Student: The target is molybdenum cofactor guanylyltransferase from Sphingomonadales, or possibly one domain of it: MTGPSPRILGAILAGGQSSRFGADKALALLGGKTLLDHVAASLAPQVDALAVVGRAYADINSIADVPRPGLGPLGALAGALRYAVEGGFGAVLSVPCDAPVLPGDLRRILSGDGAAYLRDLPVIGWWPAMLARPLARWLDDDNPRSVRRWADTVGARAIAVDRLPPNINTPADLAALGG

The starting design is a minibinder of 71 residues: NNLKVILEVIIERLGKDKLEVIIRLTKIQGGEVEENTFTMEIDENDPEDLETIRQIIAMFKKRALKELEKA

In silico complex, binder last:
């Protein structure tokens, strides 16, 4: 029970397009910084390394979706998990790129010996690196691309929280946060 | 508190070289049941598939033992 803690990769899932926002949502400004900047600032203290999946951004490590772009959050997570295995990380802590105000205790809430995700926002989750191959297989077998559906097939725990982080989906959402 | 933890590994042949592996962890405490299930089809001749299953079994075993420590 007492070996060194494994290294944790924080993965910002950023490959998608927002049709409702009319532009690249991840680069929208809130208080002079992009949503990606806010997400990165919120996630970085909770992880041992940080990456953006699905795009290059600033000086942050960039990871490609696996096996290819266009497979939604699971493709991004598959890329992060492969990177985690190759880099010697024990787990991925995933977050979306459109939630600029993340709780500071996601690692505490979600970490453990198996996968776990926020019940009402499954893209926020804790995924042991050993799940890379099961996810790659799920995507190869033409299965549904739902994070919840896949997570349930790997025994993930669905964690309820009292409050979800707000998501930015429209310019009105951004304005409500003071943007 | 009455705690029971059940760990099951079920292997079924689906065809030549193809197996389905199901790993189920059930926790029963105070009349409440919590179940977590891993399912994967594997090629029994693919050493990476076999190593993945070994690692997943170890992970579920570790989860099961930690549940017993909480009791």

How does it sit on the target?

Tutor: Every structure and outcome here is predicted by a model, and no binding has been measured. The binder's third strand pairs with the target backbone, its Thr37 and Thr39 hydrogen-bonding to target Gly155 and Thr153. The binder's helix runs alongside, from the target's positive Arg133 and Arg137, past Met130, to the negative Asp113. Each edit is made on the best design so far, the incumbent, and compared with it.

Student: What does p.Asp49Trp do in the binder's helix?

Tutor: Predicted affinity is lower. Asp49 forms salt bridges with target Arg133 and Arg137, which a bulky, neutral tryptophan cannot make. The model cannot place this design reliably, so its new contacts are unknown.

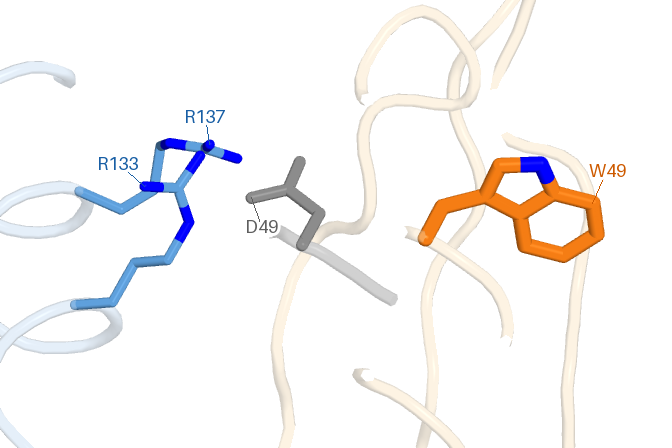
The p.Asp49Trp variant is laid onto the earlier pose, with the old side chain gray, the new one orange, and target Arg133 and Arg137 blue. Each close-up shows one of several predicted models, with close polar atoms joined by dashes; only those that persist from model to model count as bonds in the text.

Student: And p.Asp49Leu at the same position?

Tutor: It also ranks lower, again with an uncertain binding mode. Leucine is much smaller than tryptophan, so the likely common cause is the loss of negative charge beside the target's arginines.

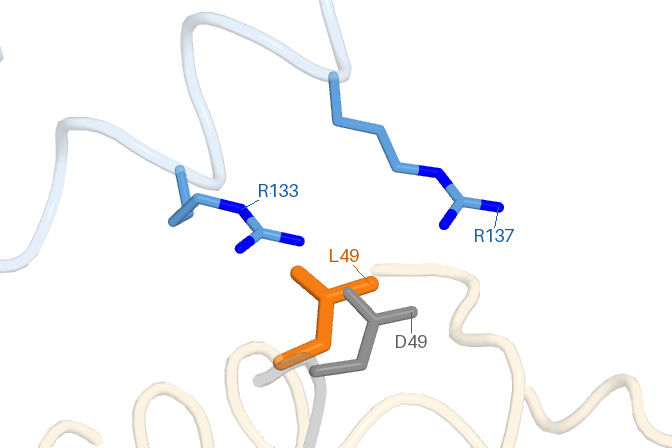
The edit p.Asp49Leu is shown with target Arg133 and Arg137.

Student: What about p.Asp46Gly, in the loop before the helix?

Tutor: Predicted binding is essentially unchanged, and Asp46 stays. Its salt bridge to target Arg133 disappears, and glycine makes no lasting contact. Binder Glu48 and Asp49 also pair with that arginine, perhaps making this bridge dispensable.

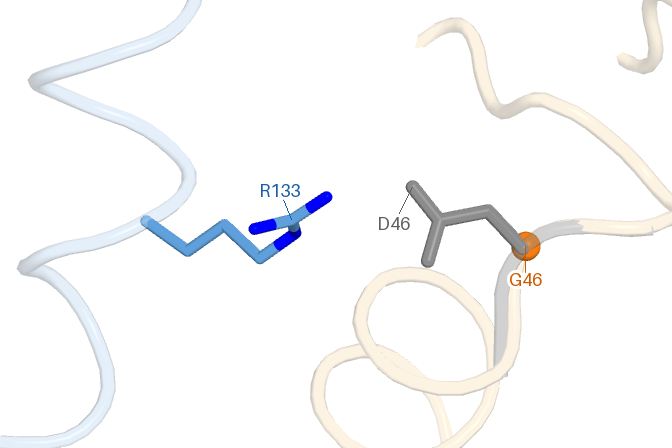
The edit p.Asp46Gly is shown with target Arg133.

Student: How does p.Met40Asp fare, on the third strand?

Tutor: It ranks about level and is not kept. Like methionine, aspartate rests against target Pro134 and Arg137, and it adds a salt bridge to the latter. That attraction may offset the loss of hydrophobic surface.

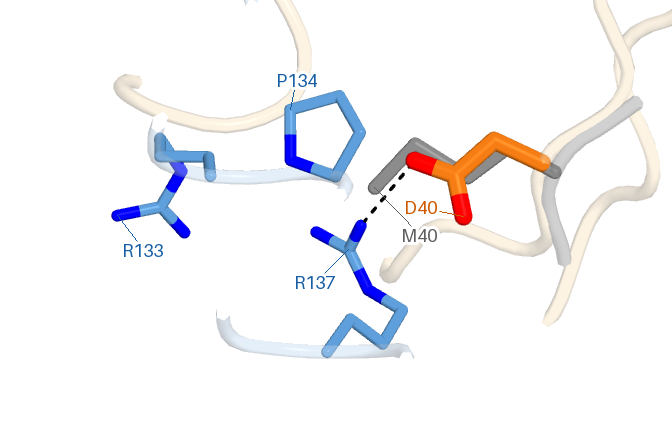
Target Arg133, Pro134 and Arg137 appear beside p.Met40Asp.

Student: Back in the helix, what follows from p.Thr52Arg?

Tutor: It is expected to reduce affinity. Thr52 lies against target Arg133 and Pro134, where a long, positive side chain plausibly meets both crowding and repulsion. No dependable pose emerges to confirm either.

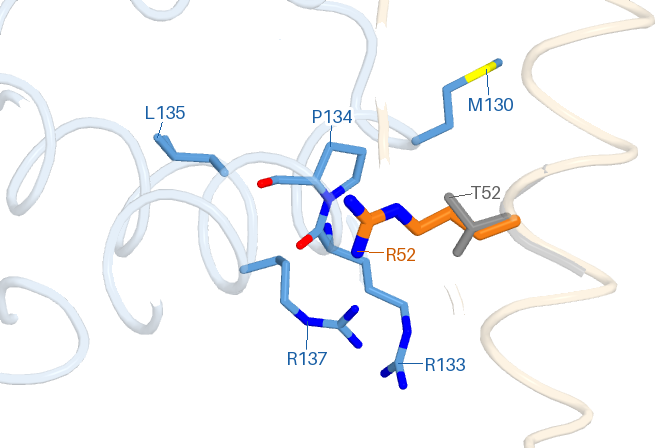
The p.Thr52Arg variant is laid onto the earlier pose, near target Met130, Arg133, Pro134, Leu135 and Arg137.

Student: And p.Asn36His, on the strand?

Tutor: Predicted affinity is about the same, so the incumbent stands. Asn36 touches target Gly155 and hydrogen-bonds to its backbone. Histidine keeps the touch and reaches target Arg157 but loses the bond, apparently an even trade.

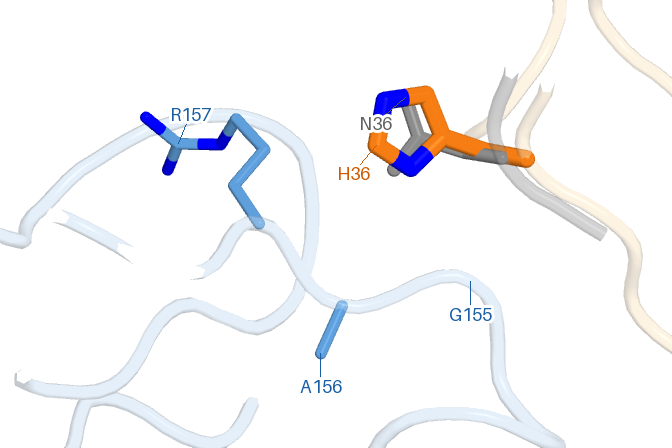
The edit p.Asn36His is shown with target Gly155, Ala156 and Arg157.

Student: What does p.Lys62Asn do, further along the helix?

Tutor: The ranking hardly moves, and Lys62 stays. Asparagine still contacts target Asp113 without lysine's salt bridge, suggesting that this charge pair contributes little.

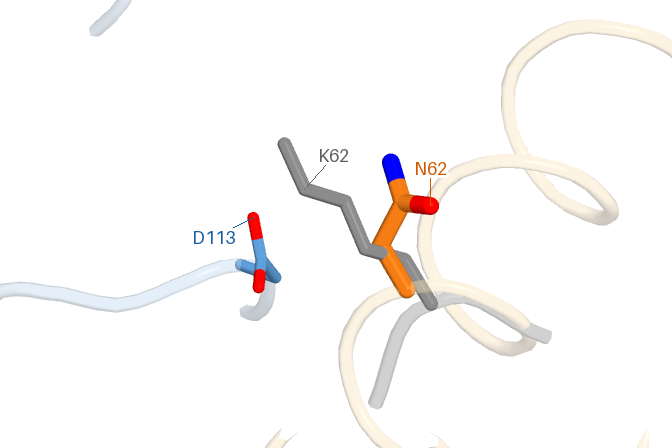
Target Asp113 appears beside p.Lys62Asn.

Student: What about p.Met40Ile?

Tutor: Predicted binding is reduced. Met40 lies against target Pro134 and Arg137, whereas the isoleucine design has no reliable placement. Both side chains are hydrophobic, so isoleucine's branching near the backbone may be the difficulty.

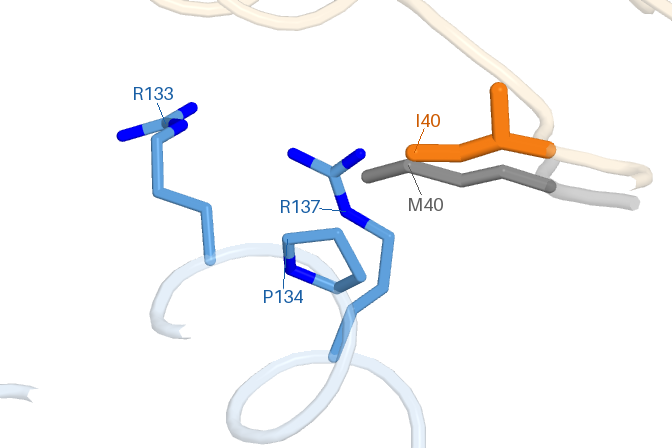
The edit p.Met40Ile is shown with target Arg133, Pro134 and Arg137.

Student: And p.Arg63Met, in the helix?

Tutor: Predicted affinity is far higher, and this design becomes the incumbent. Arg63 contacts target Asp113 and hydrogen-bonds to the Gly155 backbone, but it sits near the target's likewise positive Arg157. Neutral methionine settles against target Asp113 and Gly114. Relief from repulsion probably outweighs losing both that hydrogen bond and binder Lys62's salt bridge.

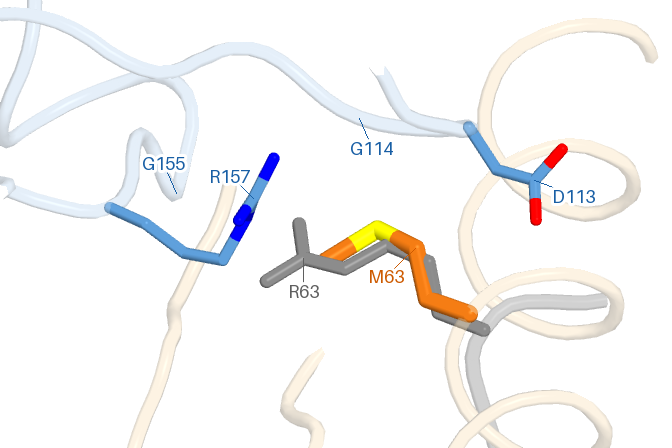
The edit p.Arg63Met is shown with target Asp113, Gly114, Gly155 and Arg157.

Student: How does p.Met40Arg compare?

Tutor: It ranks far lower. In the incumbent, Met40 rests on target Pro134, but with arginine the pose becomes uncertain. Repulsion from target Arg133 and Arg137 is a reasonable inference, since the opposite charge is tolerated here.

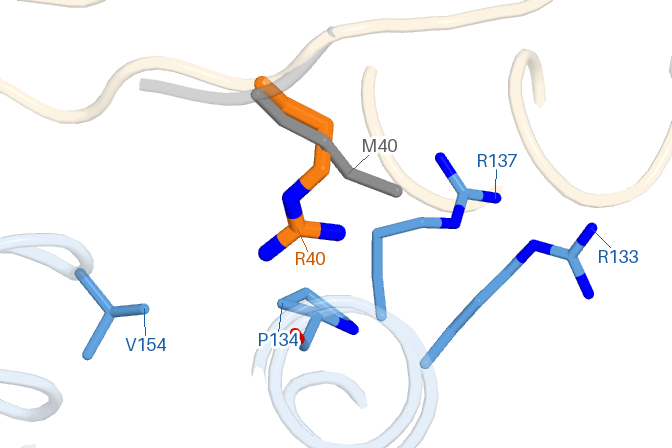
The p.Met40Arg variant is laid onto the earlier pose, near target Arg133, Pro134, Arg137 and Val154.

Student: And next door, p.Glu41Lys?

Tutor: Predicted binding is improved, and Lys41 is carried forward. Both residues hydrogen-bond to target Arg137 through their backbone, so the contacts do not explain the gain.

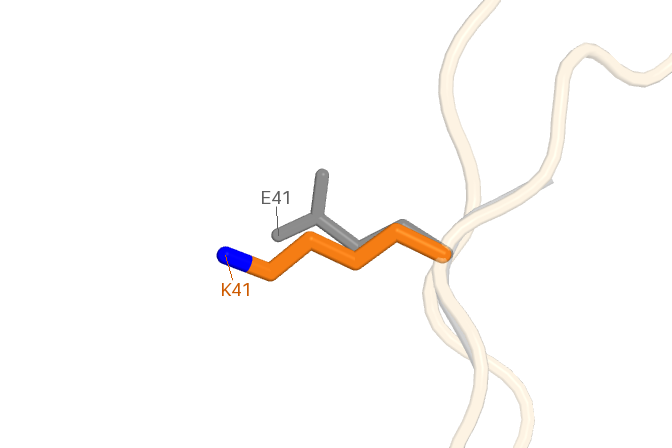
The edit p.Glu41Lys is shown, with no target residue close enough to draw.

Student: What does p.Asn36Gln do?

Tutor: It is expected to enhance affinity and joins the incumbent. The longer amide keeps the contact and backbone hydrogen bond with target Gly155 while reaching Arg157, and binder Thr39 gains contact with target Thr153. Having both bond and reach may be what sets glutamine apart from asparagine and histidine.

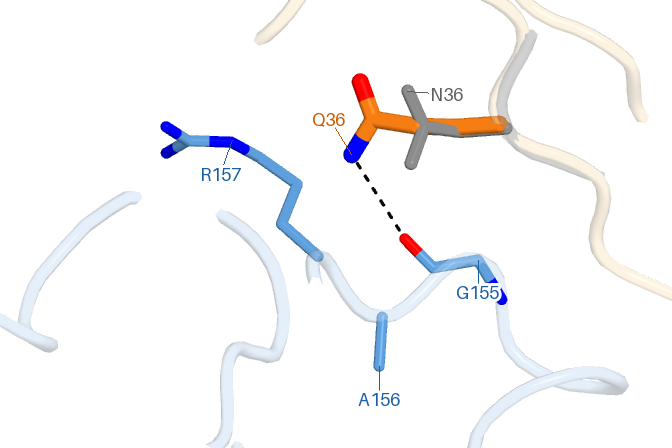
Target Gly155, Ala156 and Arg157 appear beside p.Asn36Gln.

Student: What about p.Phe60Met, in the helix?

Tutor: This design is inferior by the score. Phe60 only grazes target Val154 and Gly155, and methionine holds no stable contact. Binder Gln36, Thr39 and Lys41 each lose an interaction, although Asp46 and Lys66 make new ones. The ring may therefore help hold the binder's strand in position.

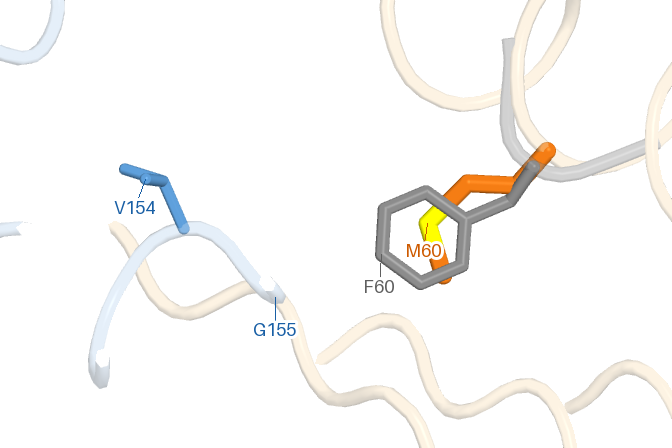
The edit p.Phe60Met is shown with target Val154 and Gly155.

Student: And p.Met63Arg, now that Gln36 and Lys41 are present?

Tutor: Predicted affinity is far lower. Methionine's contacts with target Asp113 and Gly114 vanish, and positive charge returns beside target Arg157. Binder Gln36 also loses its hold on target Gly155 and Arg157. This supports the idea of repulsion at position 63.

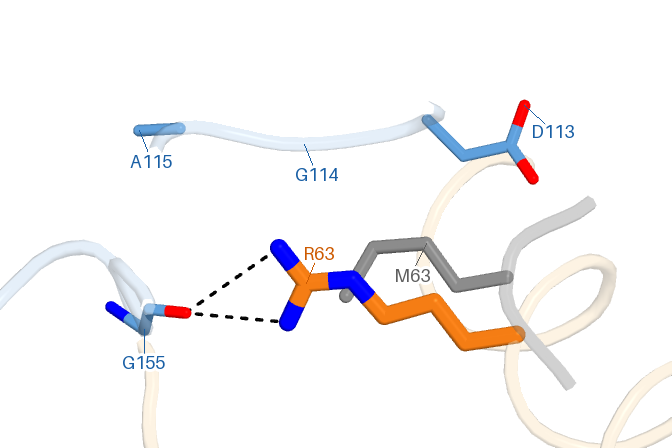
Target Asp113, Gly114, Ala115 and Gly155 appear beside p.Met63Arg.

Student: How does p.Phe38Ile fare, on the strand?

Tutor: Predicted binding is greatly reduced. Phe38 spans target Pro134 and Val154, while isoleucine reaches only Val154, and binder Gln36, Thr39 and Met63 lose contacts too. This hydrophobic patch seems to need the ring's breadth.

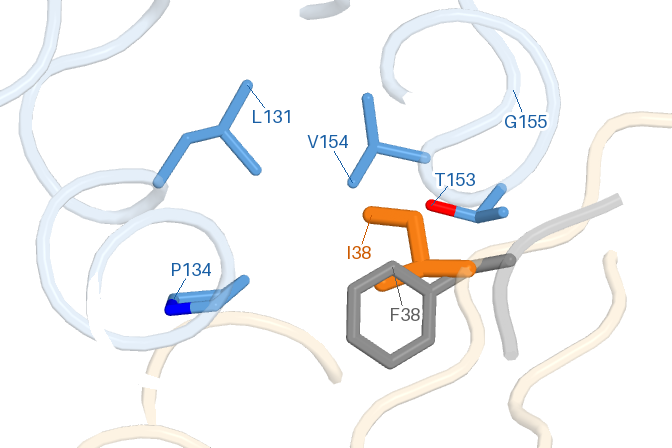
The edit p.Phe38Ile is shown with target Leu131, Pro134, Thr153, Val154 and Gly155.

Student: And p.Asp46Asn, in the loop?

Tutor: It ranks about the same and is not kept. The salt bridge to target Arg133 gives way to a faint touch. As with glycine, the charge here appears optional.

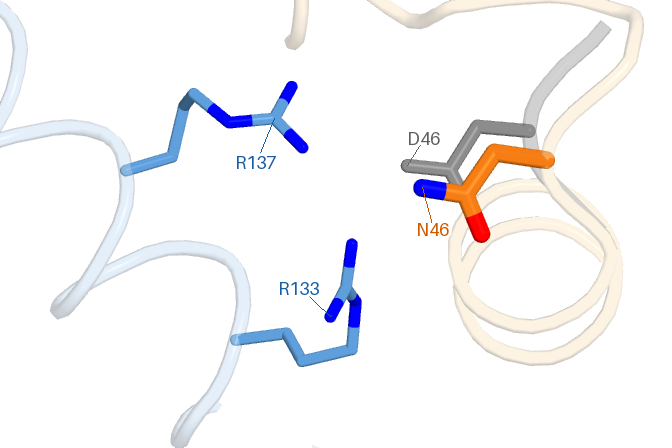
Target Arg133 and Arg137 appear beside p.Asp46Asn.

Student: What follows from p.Gln55Ile, in the helix?

Tutor: Predicted affinity is lower. Either residue rests on target Met130, but with isoleucine, neighbouring binder Ile56 loses its own contact there, while Lys66 gains one with target Asp113. The branched side chain may disturb how the helix fits around Met130.

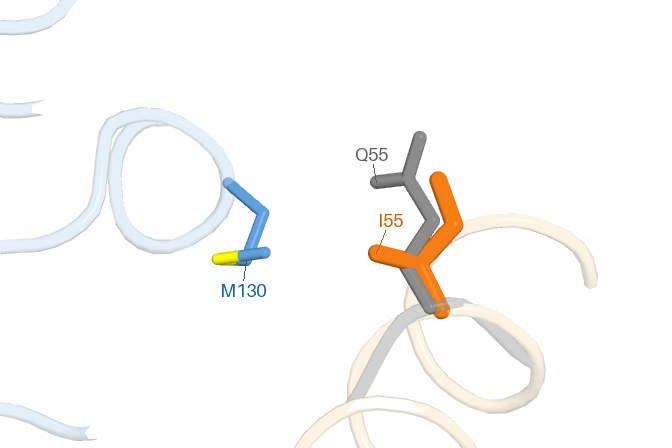
The edit p.Gln55Ile is shown with target Met130.

Student: Which design ranks highest overall?

Tutor: The one carrying p.Asn36Gln, p.Glu41Lys and p.Arg63Met, which ranks far above the start and has a confidently predicted interface: NNLKVILEVIIERLGKDKLEVIIRLTKIQGGEVEEQTFTMKIDENDPEDLETIRQIIAMFKKMALKELEKA

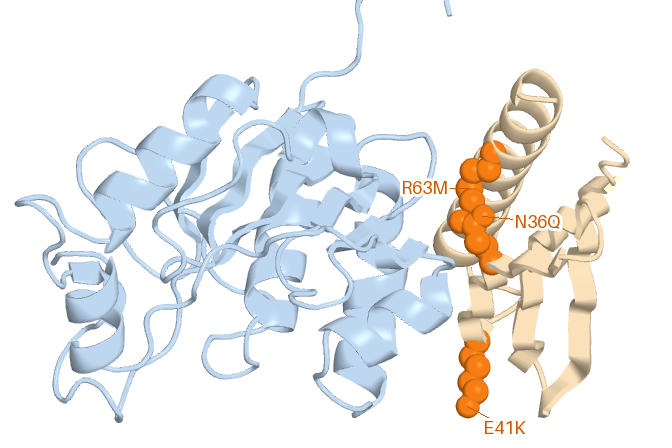
The final complex is shown with the target pale blue, the binder pale orange, and the side chains that differ from the start as orange spheres.

Student: So what does this target want from a binder?

Tutor: The predictions favor a strand whose positions 37 and 39 pair with the target backbone, with a broad aromatic ring at 38 covering target Pro134 and Val154. They prefer glutamine at 36 and, for unclear reasons, lysine over glutamate at 41. In the helix they favor negative charge at 49 facing the target's arginines, compact Thr52, Gln55 alongside Ile56 and Met59 on target Met130, a supporting Phe60, and neutral methionine at 63.

The charges at binder positions 46 and 62 look dispensable, and 40 accepts methionine or aspartate. The predictions disfavor arginine at 40, 52 or 63, all near target arginines, as well as hydrophobic replacements at 49 and isoleucine at 38, 40 or 55.